# Replacements in a nanobody against a DUF503 protein

The target was a bacterial DUF503 domain-containing protein.

Target sequence: MIVAIGTFEMHFPEVHSLKEKRQILRSLIDRVRAKFNASIAEVADNDLWQKGRVGVAMVANDRVFLEQMAQKIDDIMNDHSQAQILDSYWDYI

Starting nanobody, numbered sequentially rather than by an antibody scheme: EVQLVESGGGLVQPGGSLRLSCAASGFTFNDKVFIGWVRRAPGKGEELVAYFRLKDGKTWYADSVKGRFTISADISKNTAYLQMNSLRVEDTAVYYCARLGVVRTSGSGKRYWGQGTLVTVSS

Co-folded model of the target and the binder:
């Protein structure tokens, strides 16, 4: 059993309210949930309007499969004009 | 090997100016990897100060420095700059140049910061 744990530090340079940030994050999170069997949520900085941390967890028997899914999730999280990934980190345990 | 080398820190009086430099090697600035400035004041956590996004030329500044600091880059020298004007005591911190936008995994990469340059603003 292998668990993939992803962390995204996100920045929202043009956001002026928590509502705007949450709309962007919900859009990204819903896109990931639609394509992958993954647990995903904002896990820190929930009360900051220009910053957020998103956590992702997936389980499988094959690390290469999980790495491929992680790359696809990275692509989704990078695909929003109002969000910028500052840092992303994946660990496999 | 990725390296980031900061320079230009020092002691300055309130209202003064400093220009920080960050020489990068082992990678080039591109649409997914770029340079920013992070500072760590004594007893405080990390604060993202500014970054420059090569993809579209956009800059961003933290509210605490907006209007006083200017980030720039010389792509041909693989070097980023932070011009700091109207410095205040609360700007006292170690300033790190940071490689942003990198996807990292355990065993393949670490978050890349330089060793930092100290800026002290005091009368």
């Amino acid at each position: 059993m292998i668990v993939a744990i992803g962390t995204f530090e996100m920045h929202f340079p043009e956001v002026h309210s928590l509502k705007e940030k949450r709309q962007i994050l919900r859009s990204l999170i819903d896109r990931v949930r639609a394509k992958f069997n993954a647990s995903i949520a904002e896990v820190a900085d929930n009360d900051l309007w220009q910053k957020g941390r998103v956590g992702v967890a997936m389980v499988a028997n094959d690390r290469v499969f999980l790495e491929q899914m992680a790359q696809k999730i990275d692509d989704i999280m990078n695909d929003h004009s109002q969000a910028q990934i500052l840092d992303s980190y994946w660990d496999y345990i | 090997e990725v390296q980031l080398v900061e320079s230009g820190g020092g002691l300055v009086q309130p209202g003064g100016s400093l220009r920080l430099s960050c020489a990068a090697s082992g990678f080039t600035f591109n649409d997914k990897v770029f340079i920013g400035w992070v500072r760590r004041a004594p007893g405080k956590g990390e604060e993202l100060v500014a970054y420059f996004r090569l993809k579209d030329g956009k800059t961003w500044y933290a509210d605490s420095v907006k209007g006083r600091f200017t980030i720039s880059a010389d792509i041909s020298k693989n070097t980023a700059y932070l011009q700091m004007n109207s410095l205040r005591v609360e700007d006292t911190a170690v300033y790190y140049c940071a490689r942003l936008g990198v996807v990292r995994t355990s065993g393949s990469g670490k978050r890349y910061w330089g060793q930092g340059t100290l800026v002290t603003v005091s009368s």

Every structure and every effect on binding described here was predicted by computation, not measured.

## Candidate 1: F34I and G101V

The binder's F34, in CDR1, rested against target Q84, while G101, in CDR3, formed a backbone hydrogen bond with target L86. Replacing them with isoleucine and valine was predicted to impair binding, so the starting design remained the incumbent. No reliable pose emerged. A branched valine may have crowded the backbone pairing, but its effect could not be separated from that of F34I.

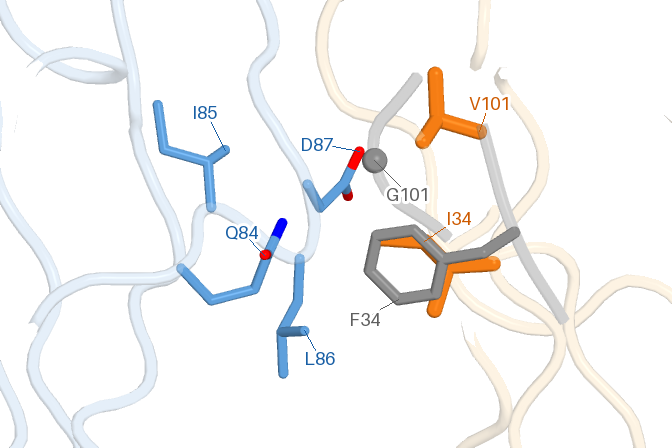
G101V and F34I near target Q84, I85, L86 and D87, with old side chains in gray, new ones in orange and target residues in blue. Each close-up shows one of several predicted models, with close polar atoms joined by dashes; a bond that most other predictions lack is treated as absent in the text.

## Candidate 2: K58Y and G101I

Tyrosine replaced CDR2's K58, which formed a salt bridge with target E14, and isoleucine replaced G101, the backbone partner of target L86. Predicted binding was weaker than the incumbent's, and the candidate could not be placed with confidence. The lost positive charge, the added bulk beside the target strand, or both could have been responsible.

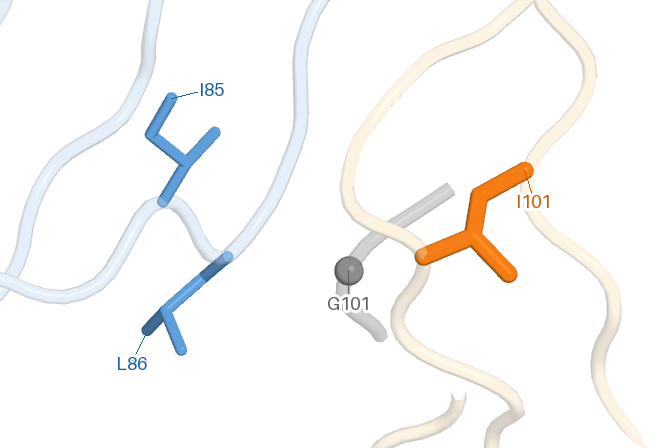
G101I beside target I85 and L86.

## Candidate 3: Y51S and G101E

Y51, in CDR2, hydrogen-bonded to target H11 and lay against both H11 and L86. It became serine, while G101, paired with target L86, became glutamate. The modelled interaction got much weaker, with no dependable pose. Serine was probably too short to cover the ring's contacts, and glutamate may have put a charge where the backbones met.

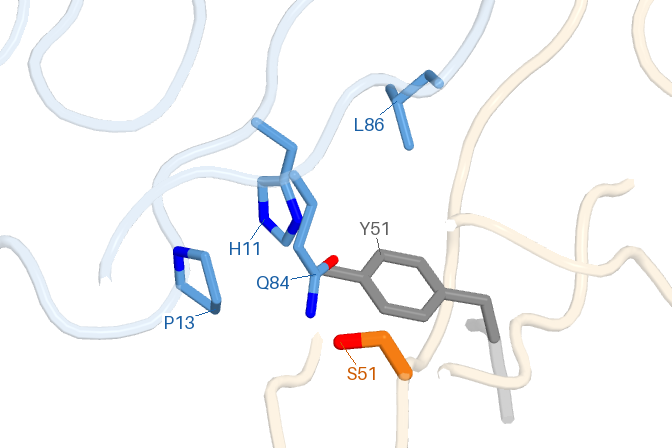
Y51S among target H11, P13, Q84 and L86.

## Candidate 4: F34R and R104H

CDR3's R104 formed a salt bridge with target D87, leaned on Y89 and paired its backbone with S88 and W90. It became histidine, and the binder's F34, against target Q84, became arginine. The pair was expected to reduce affinity. The new contacts were too uncertain to read. Histidine, shorter and mostly neutral, would be a poor partner for aspartate, although F34R may also have contributed.

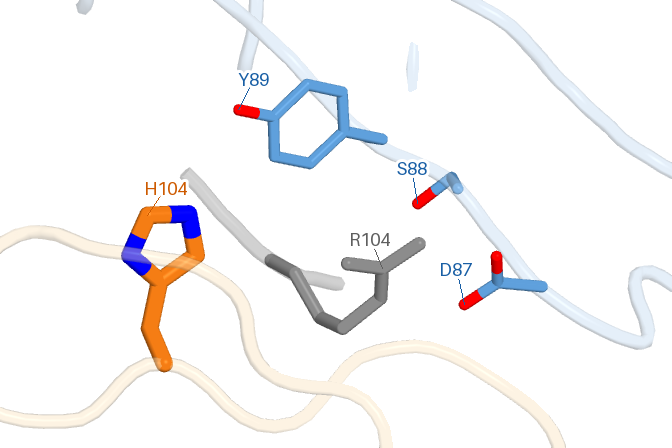
R104H, laid onto the incumbent's pose, with target D87, S88 and Y89.

## Candidate 5: F34P

The only replacement was proline for the binder's F34, whose ring touched target Q84. Predicted binding was essentially unchanged, and the incumbent stayed. Proline still met Q84, and the binder's R53 gained packing against the same glutamine. This contact apparently did not require an aromatic ring.

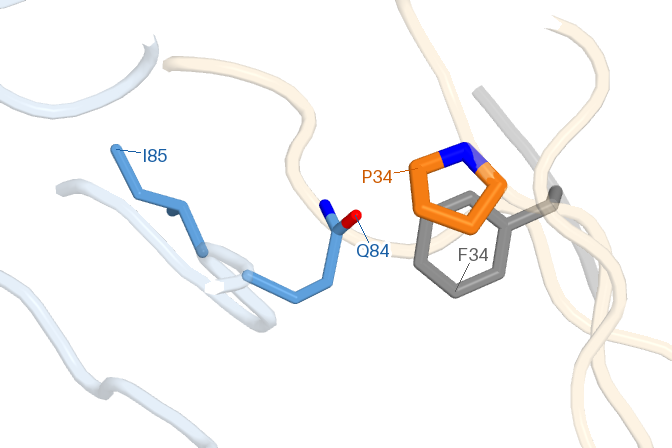
F34P next to target Q84 and I85.

## Candidate 6: Y51V

Valine took the place of the binder's Y51, which covered target H11 and L86 and hydrogen-bonded to the histidine. This candidate was predicted to bind far more weakly and yielded no trustworthy pose. With only one replacement, the loss belonged to position 51. Valine has neither the reach of the ring nor its hydroxyl, and either could have mattered.

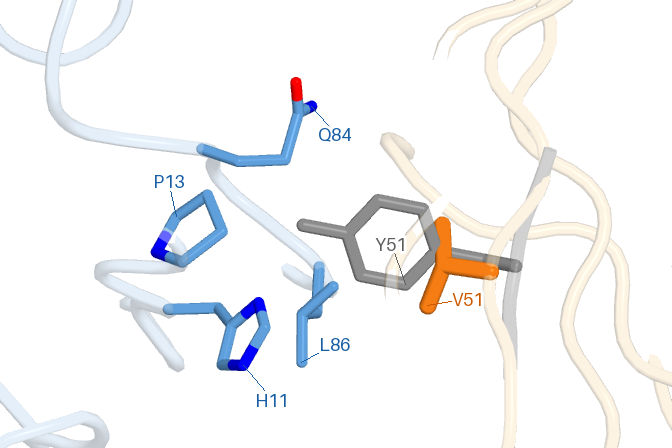
Y51V, laid onto the incumbent's pose, with target H11, P13, Q84 and L86.

## Candidate 7: V103M and G107R

Both replacements fell in CDR3, where V103 touched D74 on a target helix and G107 had no steady partner. Together they were predicted to improve binding, and the candidate became the incumbent.

M103 kept target D74 and also reached Q71 and W90. R107 lay against target Y89 and made a hydrogen bond involving backbone with D91. Elsewhere, the binder's F34 gained contact with target L86, and its S106 lost a hydrogen bond to target D91. The long, flexible methionine plausibly filled space between helix and strand, while arginine offered an extended surface to the tyrosine ring. Neither could be credited alone.

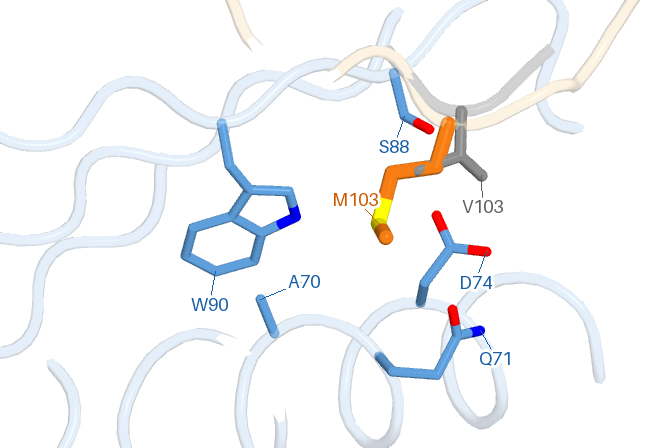
V103M with target A70, Q71, D74, S88 and W90.

## Candidate 8: G101P and R107S

Proline replaced the binder's G101, bonded to the backbone of target L86, and serine replaced its R107, which engaged target Y89 and D91. The modelled interaction got weaker than the incumbent's.

P101 packed against target I85 and L86 without the glycine's hydrogen bond, and S107 only grazed target R63. The binder's V102 gained backbone bonds to target L86 and S88 and contact with D87, but M103 lost target W90. Proline has no amide hydrogen to donate and may have shifted the pairing, while serine was probably too small to stand in for arginine.

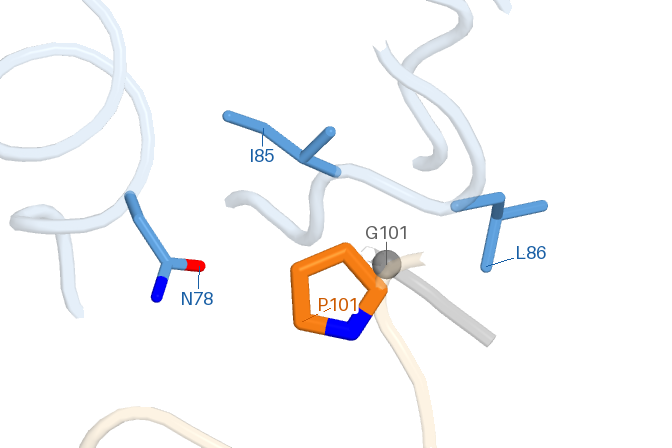
G101P near target N78, I85 and L86.

## Candidate 9: Y51R and T105L

The binder's Y51, seated on target H11 and L86, became arginine, and CDR3's T105, which brushed target W90, became leucine. These replacements were expected to reduce affinity. No convincing pose was found. Arginine is long and can donate hydrogen bonds, but its charge may have suited the histidine and leucine patch poorly. The role of T105L stayed unresolved.

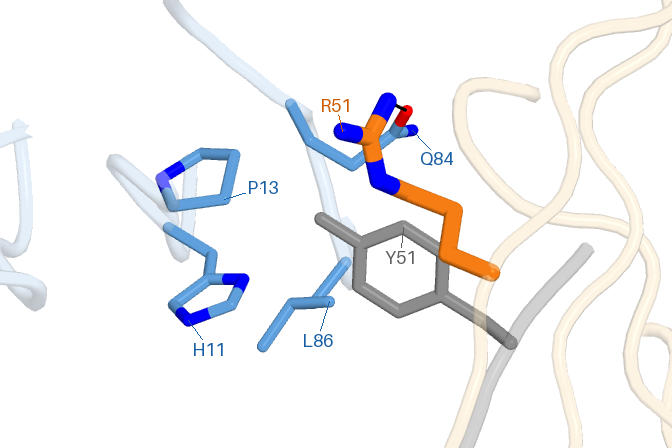
Y51R among target H11, P13, Q84 and L86.

## Candidate 10: L100Y

L100, in CDR3, made only glancing contact with target L86 before its replacement by tyrosine. Predicted binding was weaker. Y100 did settle against L86, and the binder's Y51 and M103 gained contact with target Q84 and A70, respectively. However, the backbone hydrogen bond between binder G101 and target L86 disappeared. The larger ring seemed to add packing at the expense of a more valuable backbone pairing.

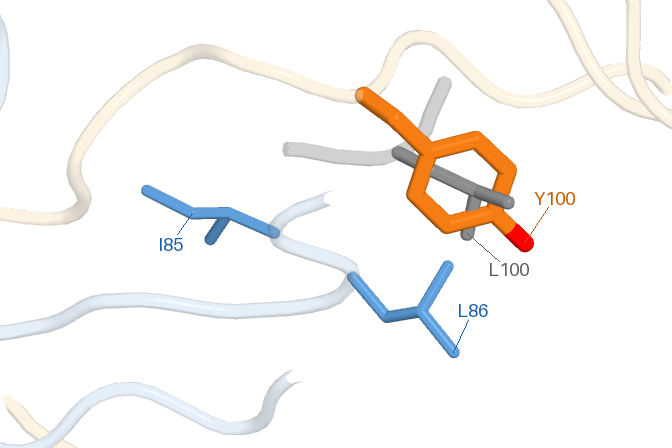
L100Y beside target I85 and L86.

## Candidate 11: S106G and G109A

In CDR3, glycine replaced S106, whose backbone bonded to that of target W90, and alanine replaced G109, which had no lasting target contact. The candidate was predicted to bind more tightly and became the incumbent, carrying V103M and G107R with it.

G106 kept the backbone bond, and A109 still lacked a steady partner. New packing appeared between binder Y51 and target Q84, binder M103 and target S88, and binder T105 and target Y92, although R107 lost its bond to target D91. Glycine's flexibility may have let the loop lie closer along the strand, or alanine may have steadied the loop indirectly.

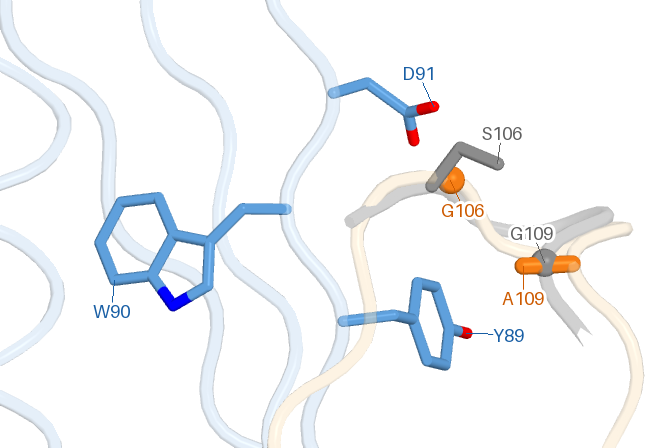
S106G and G109A with target Y89, W90 and D91.

## Candidate 12: F52L

Leucine replaced F52, a CDR2 residue with no consistent target contact. The modelled interaction stayed about as strong, and the replacement was not kept. L52 did not engage the target either, which probably explained the tolerance. The binder's K58 gained a hydrogen bond to the backbone of target S81, while R53 lost packing against target Q84 and R107 lost a hydrogen bond to target Y89.

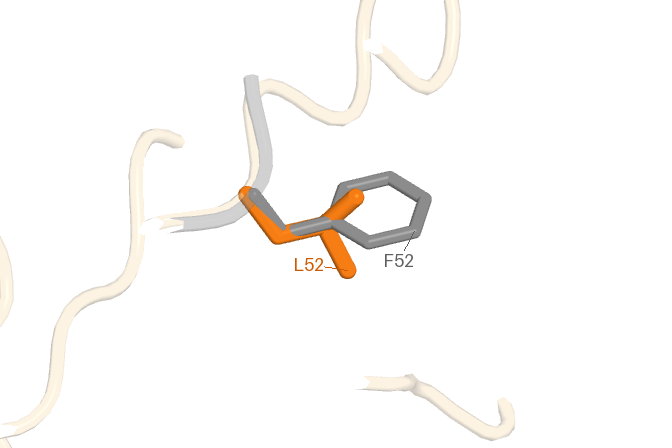
F52L, with no target residue near enough to be drawn.

## Candidate 13: F34L

The binder's F34, by then touching both target Q84 and L86, became leucine. This replacement was expected to enhance affinity and was carried into a new incumbent.

L34 touched only Q84. The binder also lost R53's packing against target Q84 and R107's hydrogen bond to target Y89, so the contacts did not explain the gain. A smaller hydrophobic side chain may simply have fitted more comfortably.

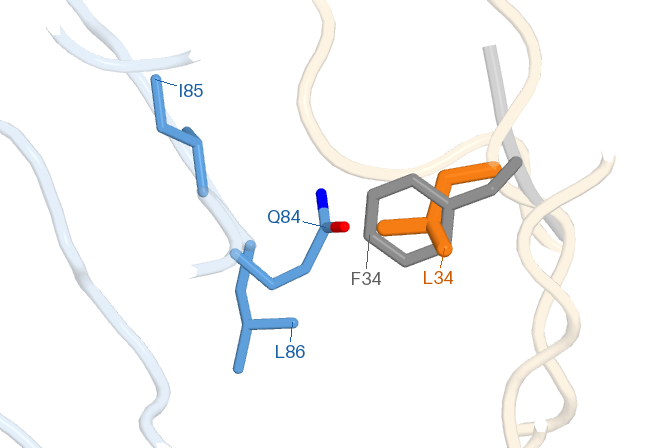
F34L next to target Q84, I85 and L86.

## Candidate 14: Y51M and R53N

In CDR2, Y51 hydrogen-bonded to target H11 and covered H11, Q84 and L86, while R53 hydrogen-bonded to target Q84 and the backbone of S81. With methionine and asparagine in their places, predicted binding was far weaker. The candidate had no reliable pose. Methionine offered hydrophobic bulk without a ring or hydroxyl, and asparagine was probably too short to span both of arginine's partners.

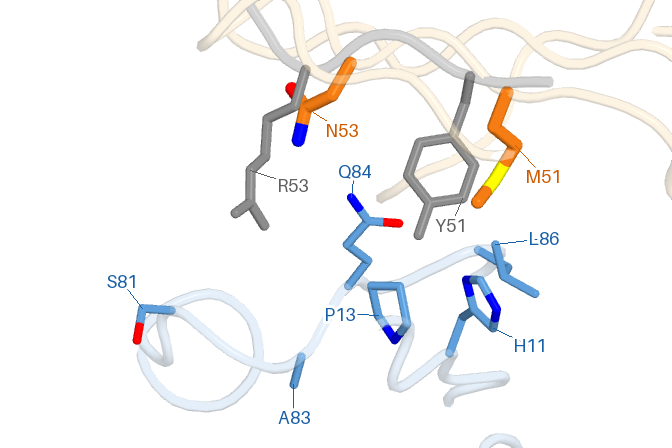
Y51M and R53N with target H11, P13, S81, A83, Q84 and L86.

## Candidate 15: L100N and G106S

Asparagine replaced the binder's L100, which skimmed target L86, and its G106, backbone-bonded to target W90, reverted to serine. The pair was predicted to impair binding severely.

N100 packed against L86, but S106 lost the backbone bond and only brushed target Y89, W90 and D91. The binder's M103 and T105 lost target S88 and Y92, respectively. New salt bridges from binder K32 to target D74 and D75, and a backbone bond from binder G101 to target S88, did not compensate. CDR3 may have shifted along the strand. Serine had supported the W90 bond in earlier incumbents, so the polar N100 or the combination probably contributed.

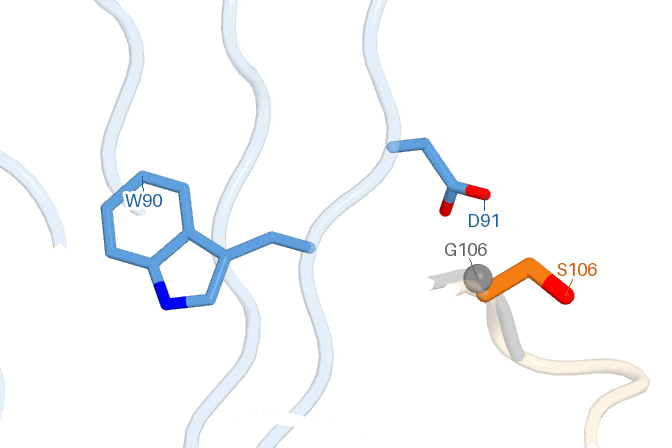
G106S beside target W90 and D91.

## Candidate 16: L34S and Y51S

Serine replaced both the binder's L34, which rested on target Q84, and its Y51, which engaged target H11, Q84 and L86. The candidate was predicted to bind much more weakly than the incumbent. Both serines scarcely reached Q84, binder R53 lost its hydrogen bond to that residue, and binder M103 lost target S88. The small polar side chains probably left this part of the interface underfilled.

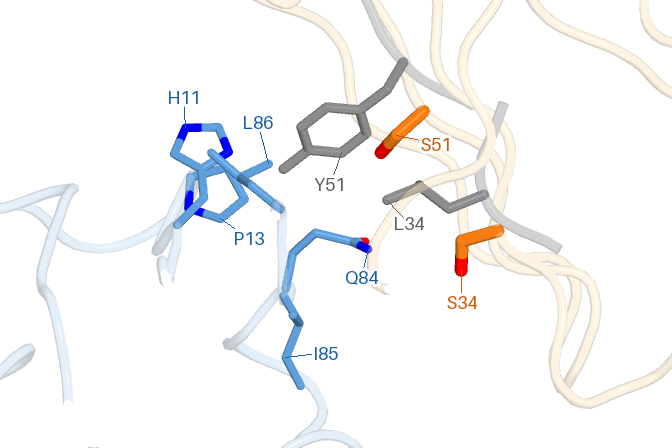
Y51S and L34S with target H11, P13, Q84, I85 and L86.

## The final design and what the predictions favored

The best design was candidate 13, carrying F34L, V103M, S106G, G107R and G109A. Its predicted binding was far stronger than the starting design's, and its interface was modelled with moderate confidence.

Final sequence: EVQLVESGGGLVQPGGSLRLSCAASGFTFNDKVLIGWVRRAPGKGEELVAYFRLKDGKTWYADSVKGRFTISADISKNTAYLQMNSLRVEDTAVYYCARLGVMRTGRSAKRYWGQGTLVTVSS

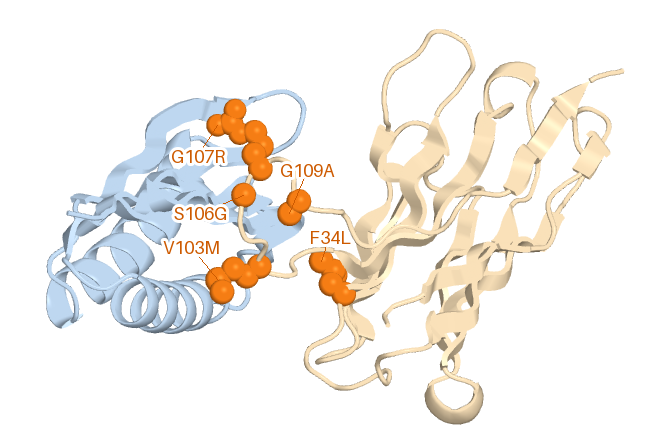
The whole final complex, with the target in pale blue, the binder in pale orange and side chains that differ from the start as orange spheres.

The predictions favored a CDR3 paired along the target strand, with backbone bonds from binder G101 to target L86, binder R104 to target S88 and W90, and binder G106 to target W90. Long side chains extended from that frame: methionine at 103 toward target Q71, D74, S88 and W90, arginine at 104 toward target D87 and Y89, and arginine at 107 against target Y89. The gains from M103 with R107, and from G106 with A109, were seen only as pairs.

In CDR2, the predictions favored tyrosine at 51, with its ring and hydrogen bond at target H11. The binder's R53 supplied hydrogen bonds to target S81 and Q84, and its K58 a positive charge for target E14. Leucine was the preferred residue tried at binder position 34, against target Q84. Binder W60, on target H11 and P13, and framework L48, on target L86, added packing but were never varied.

The predictions argued against replacing Y51, G101 or L100, since every candidate that did so had weaker modelled binding, although G101 was never changed alone. Extra contacts did not help when they came with the loss of a backbone bond at binder position 101 or 106.